User: A tryptophan on a target loop marks this binding site, beside a hydrophobic patch edged with acidic residues. The target is a Clostridium nucleotidyltransferase domain-containing protein, and its partner is a 70-residue minibinder.

Target: MLEKKEIEKIILDTIPKDKTEAIYIFGSYNTEFFDEDSDIDIGWFCKNVTEKERVLLEYELEEKIGRAVDLVIPNKNKILILNEILAGQWIGELSDEFCIWFDDNITDIQDQAEDLLKLM

Starting binder: LSREEIDRVLDRAIEIARNRGLDPRSAKDAVPIVREALESVGIRADEDAVIRIAVLFPLRLAWDRRRRNR

Backbone model:
């Protein structure tokens, strides 16, 4: 059984820093319902990463952590999942580019997510 | 809430976190600090507004600390 700090260290040691702008852990991780059977949901803000690379990295994380991992590269057009990721817990370091983008866009993302949720 | 009101709440929340050595990194951990900041500046907000500000706060705090630690 791994503690959260051990999970976070594995993530930070495995995900390539030179391609990373921000890492969030979202979903049940930040709730009272998180337990040993919960998936690890990771939002990876990154650059120059192919789908093949993402899949291989997801598999590597699953092997090292010993539980299911969902490694999501956010599509900035998928407002609902983006909004969910950004409400999670960031770990490691944040790039200046990410912080600027976040500051410029977060309110619009929140407004769009609210509008989309009302349509459901 | 207006942008000006949100900025006032965020500035107060940063002050609270700095004075107490708090480092929230999620919206969940930010909520209690945001609620205290709202009360301190006399701004009323419904639950949705509290959550929206709580999403903004951890990154604003991280950004503020970078500027102060230069």
């Amino acid at each position: 059984m791994l503690e959260k700090k051990e999970i976070e260290k594995i993530i930070l040691d495995t995900i390539p820093k030179d391609k990373t702008e921000a890492i969030y852990i979202f979903g049940s991780y930040n709730t009272e319902f998180f337990d040993e059977d919960s998936d690890i949901d990771i939002g990876w803000f990154c650059k120059n990463v192919t789908e093949k690379e993402r899949v291989l990295l997801e598999y590597e994380l699953e092997e090292k952590i010993g539980r299911a991992v969902d490694l999501v590269i956010p599509n900035k057009n998928k407002i609902l999942i983006l909004n969910e990721i950004l409400a999670g817990q960031w770990i490691g370091e944040l790039s200046d580019e990410f912080c600027i983008w976040f500051d410029d866009n977060i309110t619009d993302i929140q407004d769009q997510a609210e509008d989309l949720l009302k349509l459901m | 809430l207006s942008r000006e009101e949100i900025d006032r709440v965020l500035d107060r929340a940063i002050e609270i976190a700095r004075n107490r050595g708090l480092d929230p990194r999620s919206a969940k951990d930010a909520v209690p600090i945001v609620r205290e900041a709202l009360e301190s500046v006399g701004i009323r907000a419904d639950e949705d507004a509290v959550i929206r500000i709580a999403v903004l706060f951890p990154l604003r705090l991280a950004w503020d600390r970078r500027r102060r630690n230069r």

How do they meet?

Reply: Every structure and binding effect here is computed, not measured. A binder loop lies against the target's Trp90, while the binder's third helix crosses the target's Phe98, Phe102 and Ile106. All mutations are in the binder; Asn30 and residues numbered above 70 are the target's.

User: Predict how p.Ser26Asn with p.Leu56Arg affects complex formation. Loop residue Ser26 touches Gln89, and Leu56, in the third helix, touches Ile106.

Reply: It is predicted to be about the same, so the baseline stays. Asn26 hydrogen-bonds to Asn30 and Gln89, while Arg56 meets Phe102 and Ile106 and hydrogen-bonds to Thr107. The new bonds may merely replace bonds to water.

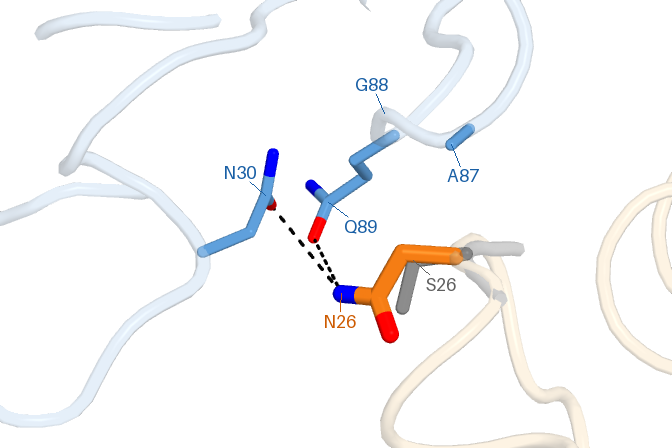
The p.Ser26Asn site, old side chain gray and new orange, with target Asn30 and Gln89 in blue. Throughout, dashed lines are the polar contacts of just the one model drawn; a bond that most other predictions lack is treated as absent in the text.

User: Might p.Leu56Arg with p.Trp63Arg bind more poorly? Leu56 touches Ile106, and Trp63, further along the helix, rests on Asp96 and Cys99.

Reply: No; it is expected to bind far better, and becomes the baseline. Arg56 again bonds to Thr107. Arg63 keeps Cys99 and takes over binder Arg60's salt bridge to Asp103. That pairing may help, though neither mutation is isolated.

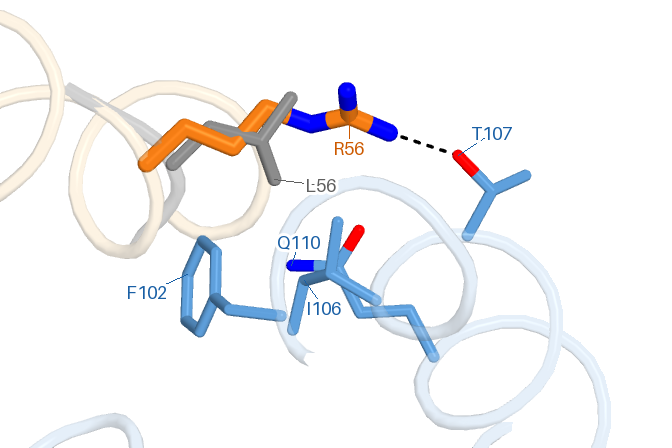
The p.Leu56Arg site, with target Ile106 and Thr107.

User: Does p.Arg25Met with p.Arg56His loosen the hold? Loop residue Arg25 lies against Trp90, their backbones hydrogen-bonded; Arg56 contacts Ile106 and Thr107.

Reply: Yes, the predicted hold is greatly reduced. No reliable binding arrangement emerges, so contacts cannot explain why.

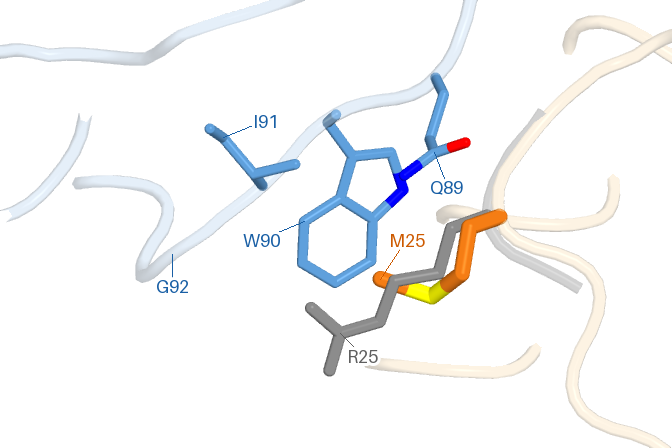
The p.Arg25Met site, with target Gln89 and Trp90.

User: Is binding gained or reduced with p.Arg25Lys and p.Arg63Ser? Arg25 meets Trp90; Arg63 contacts Cys99 and Asp103.

Reply: Sharply reduced, in the prediction. Lys25 preserves the Trp90 contacts, but Ser63 finds no stable partner, probably being too short to span the gap.

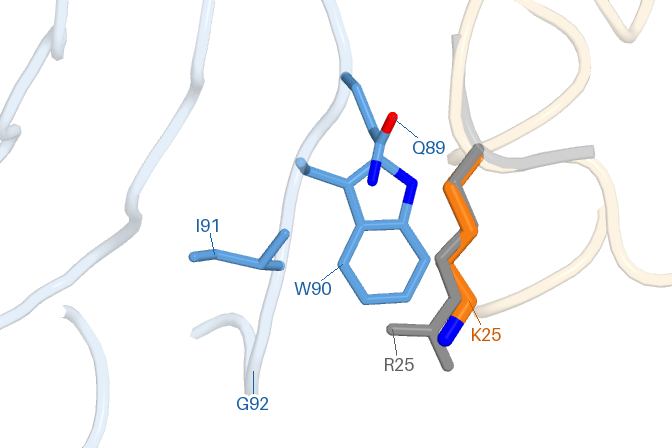
The p.Arg25Lys site, with target Trp90 and Gly92.

User: Is binding lost with p.Arg25Lys and p.Leu59Pro? Arg25 meets Trp90, and helical Leu59 nestles against Leu94, Phe98 and Phe102.

Reply: Yes, predicted binding declines steeply. Lys25 keeps Trp90, but Pro59 loses Phe98, and binder Ala27 loses its backbone bond to Ala87. Proline lacks a backbone amide hydrogen and may distort the helix.

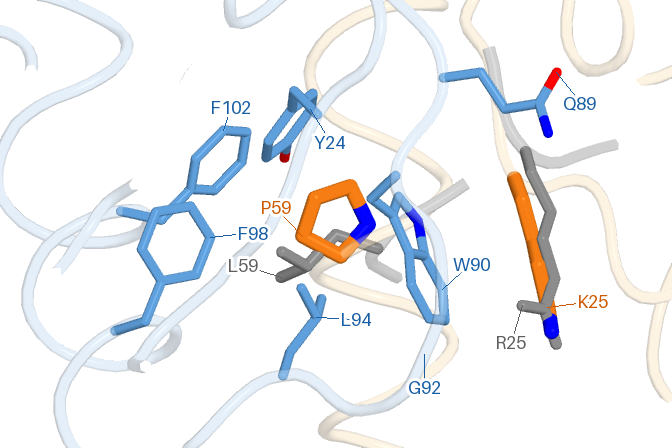
The p.Leu59Pro and p.Arg25Lys sites, with target Trp90, Phe98 and Phe102.

User: Predict the outcome of p.Arg63Trp with p.Arg66His. Arg63 contacts Cys99 and Asp103; Arg66, a turn later, bonds to Leu94's backbone and pairs with Asp96.

Reply: Complex formation is predicted to be strongly disfavoured. Neither new residue holds a lasting contact. Tryptophan does make contacts in the starting binder, so the shorter, mostly neutral histidine may be releasing this end of the helix.

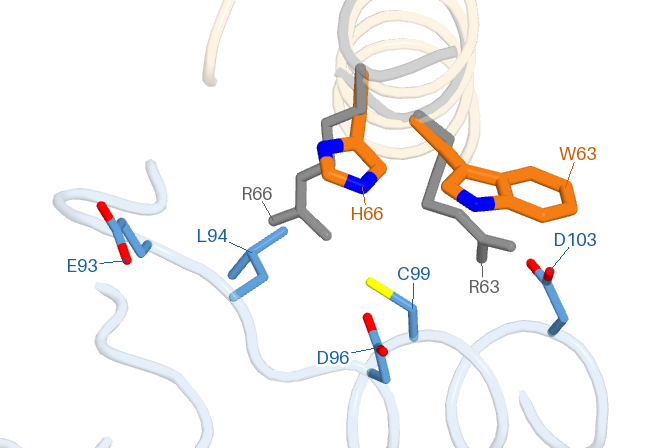
The p.Arg66His and p.Arg63Trp sites, with target Leu94, Asp96 and Asp103.

User: Might the variant with p.Asp48Arg and p.Arg56Gln bind more poorly? Asp48, in the third helix, sits near Glu114; Arg56 contacts Ile106 and Thr107.

Reply: No; better binding is expected, and both mutations join the baseline. Arg48 forms a salt bridge with Glu114, while Gln56 keeps Ile106 and hydrogen-bonds to Gln110. Turning charge repulsion into attraction plausibly contributes.

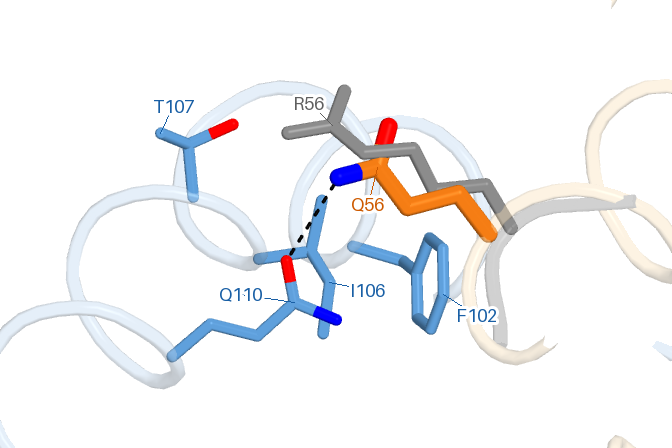
The p.Arg56Gln site, with target Ile106 and Gln110.

User: Does p.Ala27Met with p.Arg52Asp weaken the hold? Ala27, in the second helix, shares a backbone bond with Ala87. Arg52, in the third, touches Gln110 and pairs with Asp111 and Glu114.

Reply: Yes, the modelled hold is much weaker. Met27 touches Ala87 without that bond, and Asp52 keeps Gln110 but loses both salt bridges. Another negative charge probably suits this acidic edge poorly.

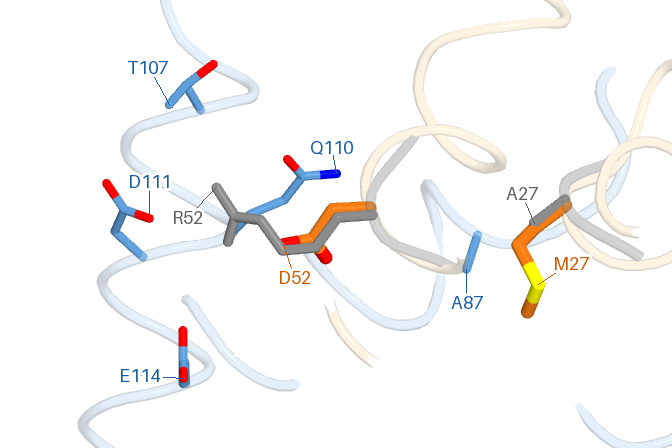
The p.Arg52Asp and p.Ala27Met sites, with target Ala87, Asp111 and Glu114.

User: Is binding gained or reduced with p.Pro58Phe and p.Arg66Lys? Helical Pro58 only grazes Trp90; Arg66 holds Leu94 and Asp96.

Reply: Predicted binding is greatly reduced. The variant cannot be placed on the target with confidence, leaving the cause unresolved.

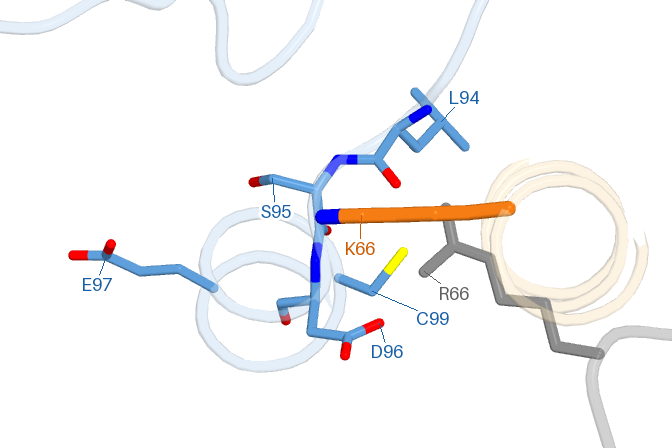
The p.Arg66Lys site, with the variant overlaid on the baseline's pose near target Leu94 and Asp96.

User: Is binding lost with p.Arg25Leu and p.Gln56Phe? Arg25 meets Trp90; Gln56 contacts Ile106 and Gln110.

Reply: Yes, computed binding falls heavily. Both new side chains are nonpolar, but without a dependable structure, neither can be singled out.

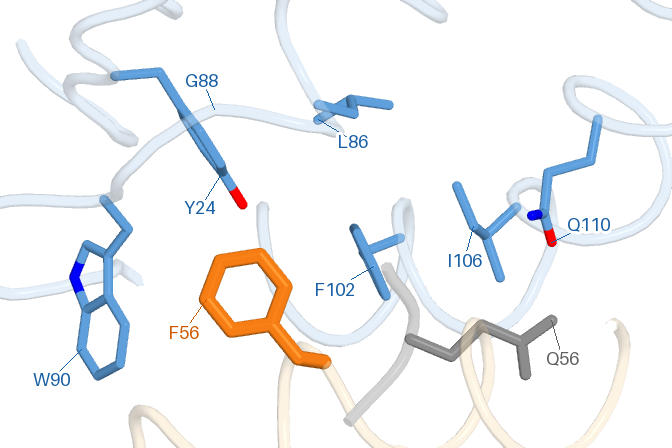
The p.Gln56Phe site, with target Phe102, Ile106 and Gln110.

User: Predict the outcome of p.Ser26Leu with p.Val55Ser. Ser26 touches Gln89, and helical Val55 sits against Ala87 and Ile106.

Reply: Complex formation is predicted to be much less favourable. Leu26 touches Asn30 and Gln89, while Ser55 trades its nonpolar contacts for a hydrogen bond to Gln110. Polar contacts appear elsewhere, but the backbone bonds to Trp90 and Ala87 vanish, suggesting that the binder shifts off the target loop.

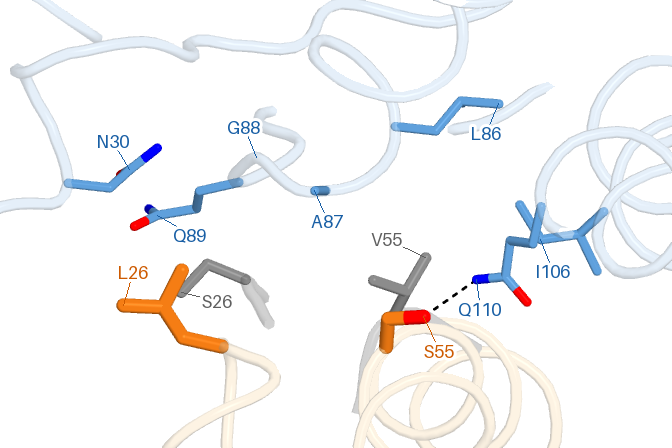
The p.Ser26Leu and p.Val55Ser sites, with target Ala87, Gln89 and Gln110.

User: Does p.Arg52Met with p.Leu59Phe reduce the hold? Arg52 pairs with Asp111 and Glu114; Leu59 touches Leu94, Phe98, Cys99 and Phe102.

Reply: Yes, a far weaker hold is predicted, with no trustworthy placement. Lost charge and added bulk are possible causes, but there are no contacts to confirm either.

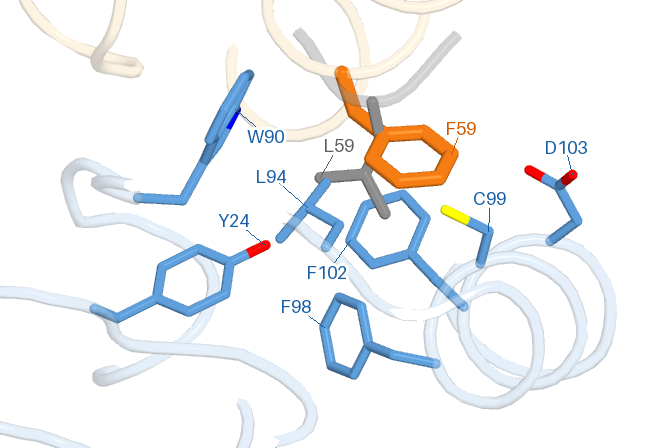
The p.Leu59Phe site, with target Leu94, Phe98 and Phe102.

User: Is binding gained or reduced with p.Arg25Lys and p.Leu59Phe? Arg25 meets Trp90, and Leu59 occupies that same hydrophobic patch.

Reply: Greatly reduced, as modelled. Lys25 leaves Trp90 for Gln89, Phe59 exchanges Phe98 for Asp103, and Arg66 loses its salt bridge to Asp96. The ring may be too bulky to seat properly.

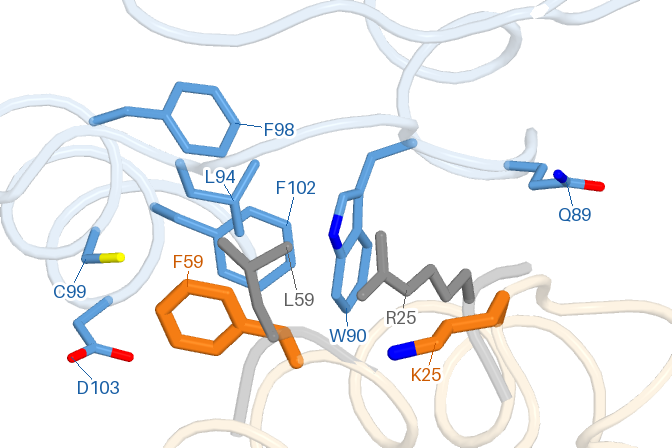
The p.Leu59Phe and p.Arg25Lys sites, with target Trp90, Phe98 and Asp103.

User: Is binding lost with p.Leu59Val and p.Arg63Trp? Leu59 touches Leu94, Phe98, Cys99 and Phe102; Arg63 pairs with Asp103.

Reply: No, a gain is predicted, and this variant becomes the baseline. Val59 keeps leucine's partners, Trp63 covers Asp96, Cys99 and Ile100, and binder Arg60 reclaims Asp103. Arg25 adds a bond to Gly92's backbone, though Ala27 leaves Ala87. The smaller valine may let the helix settle in a way that suits tryptophan, so the preference at position 63 seems to depend on its neighbours.

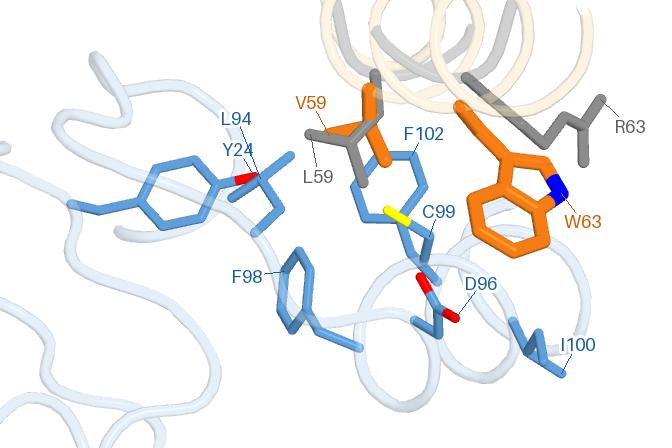
The p.Leu59Val and p.Arg63Trp sites, with target Phe98, Cys99 and Ile100.

User: Predict the outcome of p.Arg25Lys with p.Val59Phe. Arg25 bonds to Trp90 and Gly92, and Val59 sits in the hydrophobic patch.

Reply: Complex formation is predicted to be strongly disfavoured. Lys25 touches only Gln89, Phe59 loses Leu94 and Phe98, and Trp63 slips from Asp96 and Ile100. Lysine keeps Trp90 in the variants without Phe59, which suggests that the ring displaces the binder.

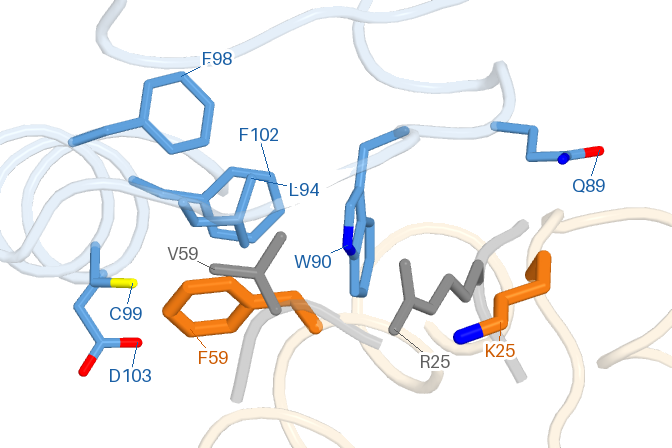
The p.Val59Phe and p.Arg25Lys sites, with target Gln89, Trp90 and Phe102.

User: Might p.Arg48His with p.Pro58Leu bind more poorly? Arg48 pairs with Glu114, and Pro58 brushes Trp90.

Reply: Yes, much poorer binding is expected. His48 hydrogen-bonds to Glu114 without a salt bridge, Leu58 still only skims Trp90, and Trp63 loses Asp96. Weaker charge attraction or an altered helix shape could be responsible.

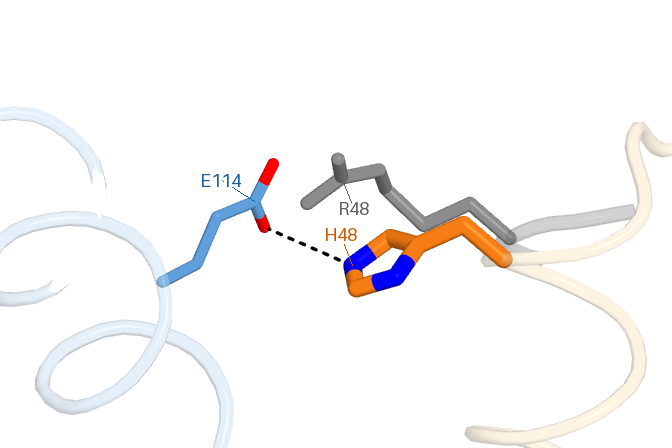
The p.Arg48His site, with target Glu114.

User: Which variant ranks best overall?

Reply: The one carrying p.Asp48Arg, p.Leu56Gln and p.Leu59Val relative to the start, with Trp63 restored. Its interface is confidently modelled, and its predicted binding is far better than the starting binder's.

Final binder: LSREEIDRVLDRAIEIARNRGLDPRSAKDAVPIVREALESVGIRADERAVIRIAVQFPVRLAWDRRRRNR

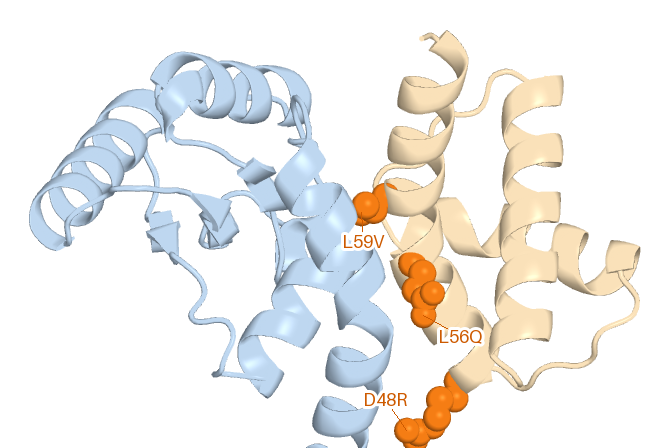
The final complex, target pale blue and binder pale orange, with side chains that differ from the start as orange spheres.

User: What does this target want from a binder?

Reply: The mutations come in pairs, so individual preferences are inferred. The predictions favour compact hydrophobic side chains at the centre: Val55 against Ala87, and valine or leucine at 59 against Leu94, Phe98 and Phe102. Around them, they favour arginines facing the target's acids, with 48 and 52 at Glu114, 52 also at Asp111, 60 at Asp103 and 66 at Asp96. Arg25 holds the binder loop against Trp90, Gln56 combines packing with a hydrogen bond, and position 63 suits a far-reaching tryptophan or arginine.

They argue against phenylalanine or proline at 59, serine at 55 or 63, acids facing Glu114, and replacing Arg25, Pro58 or Arg66.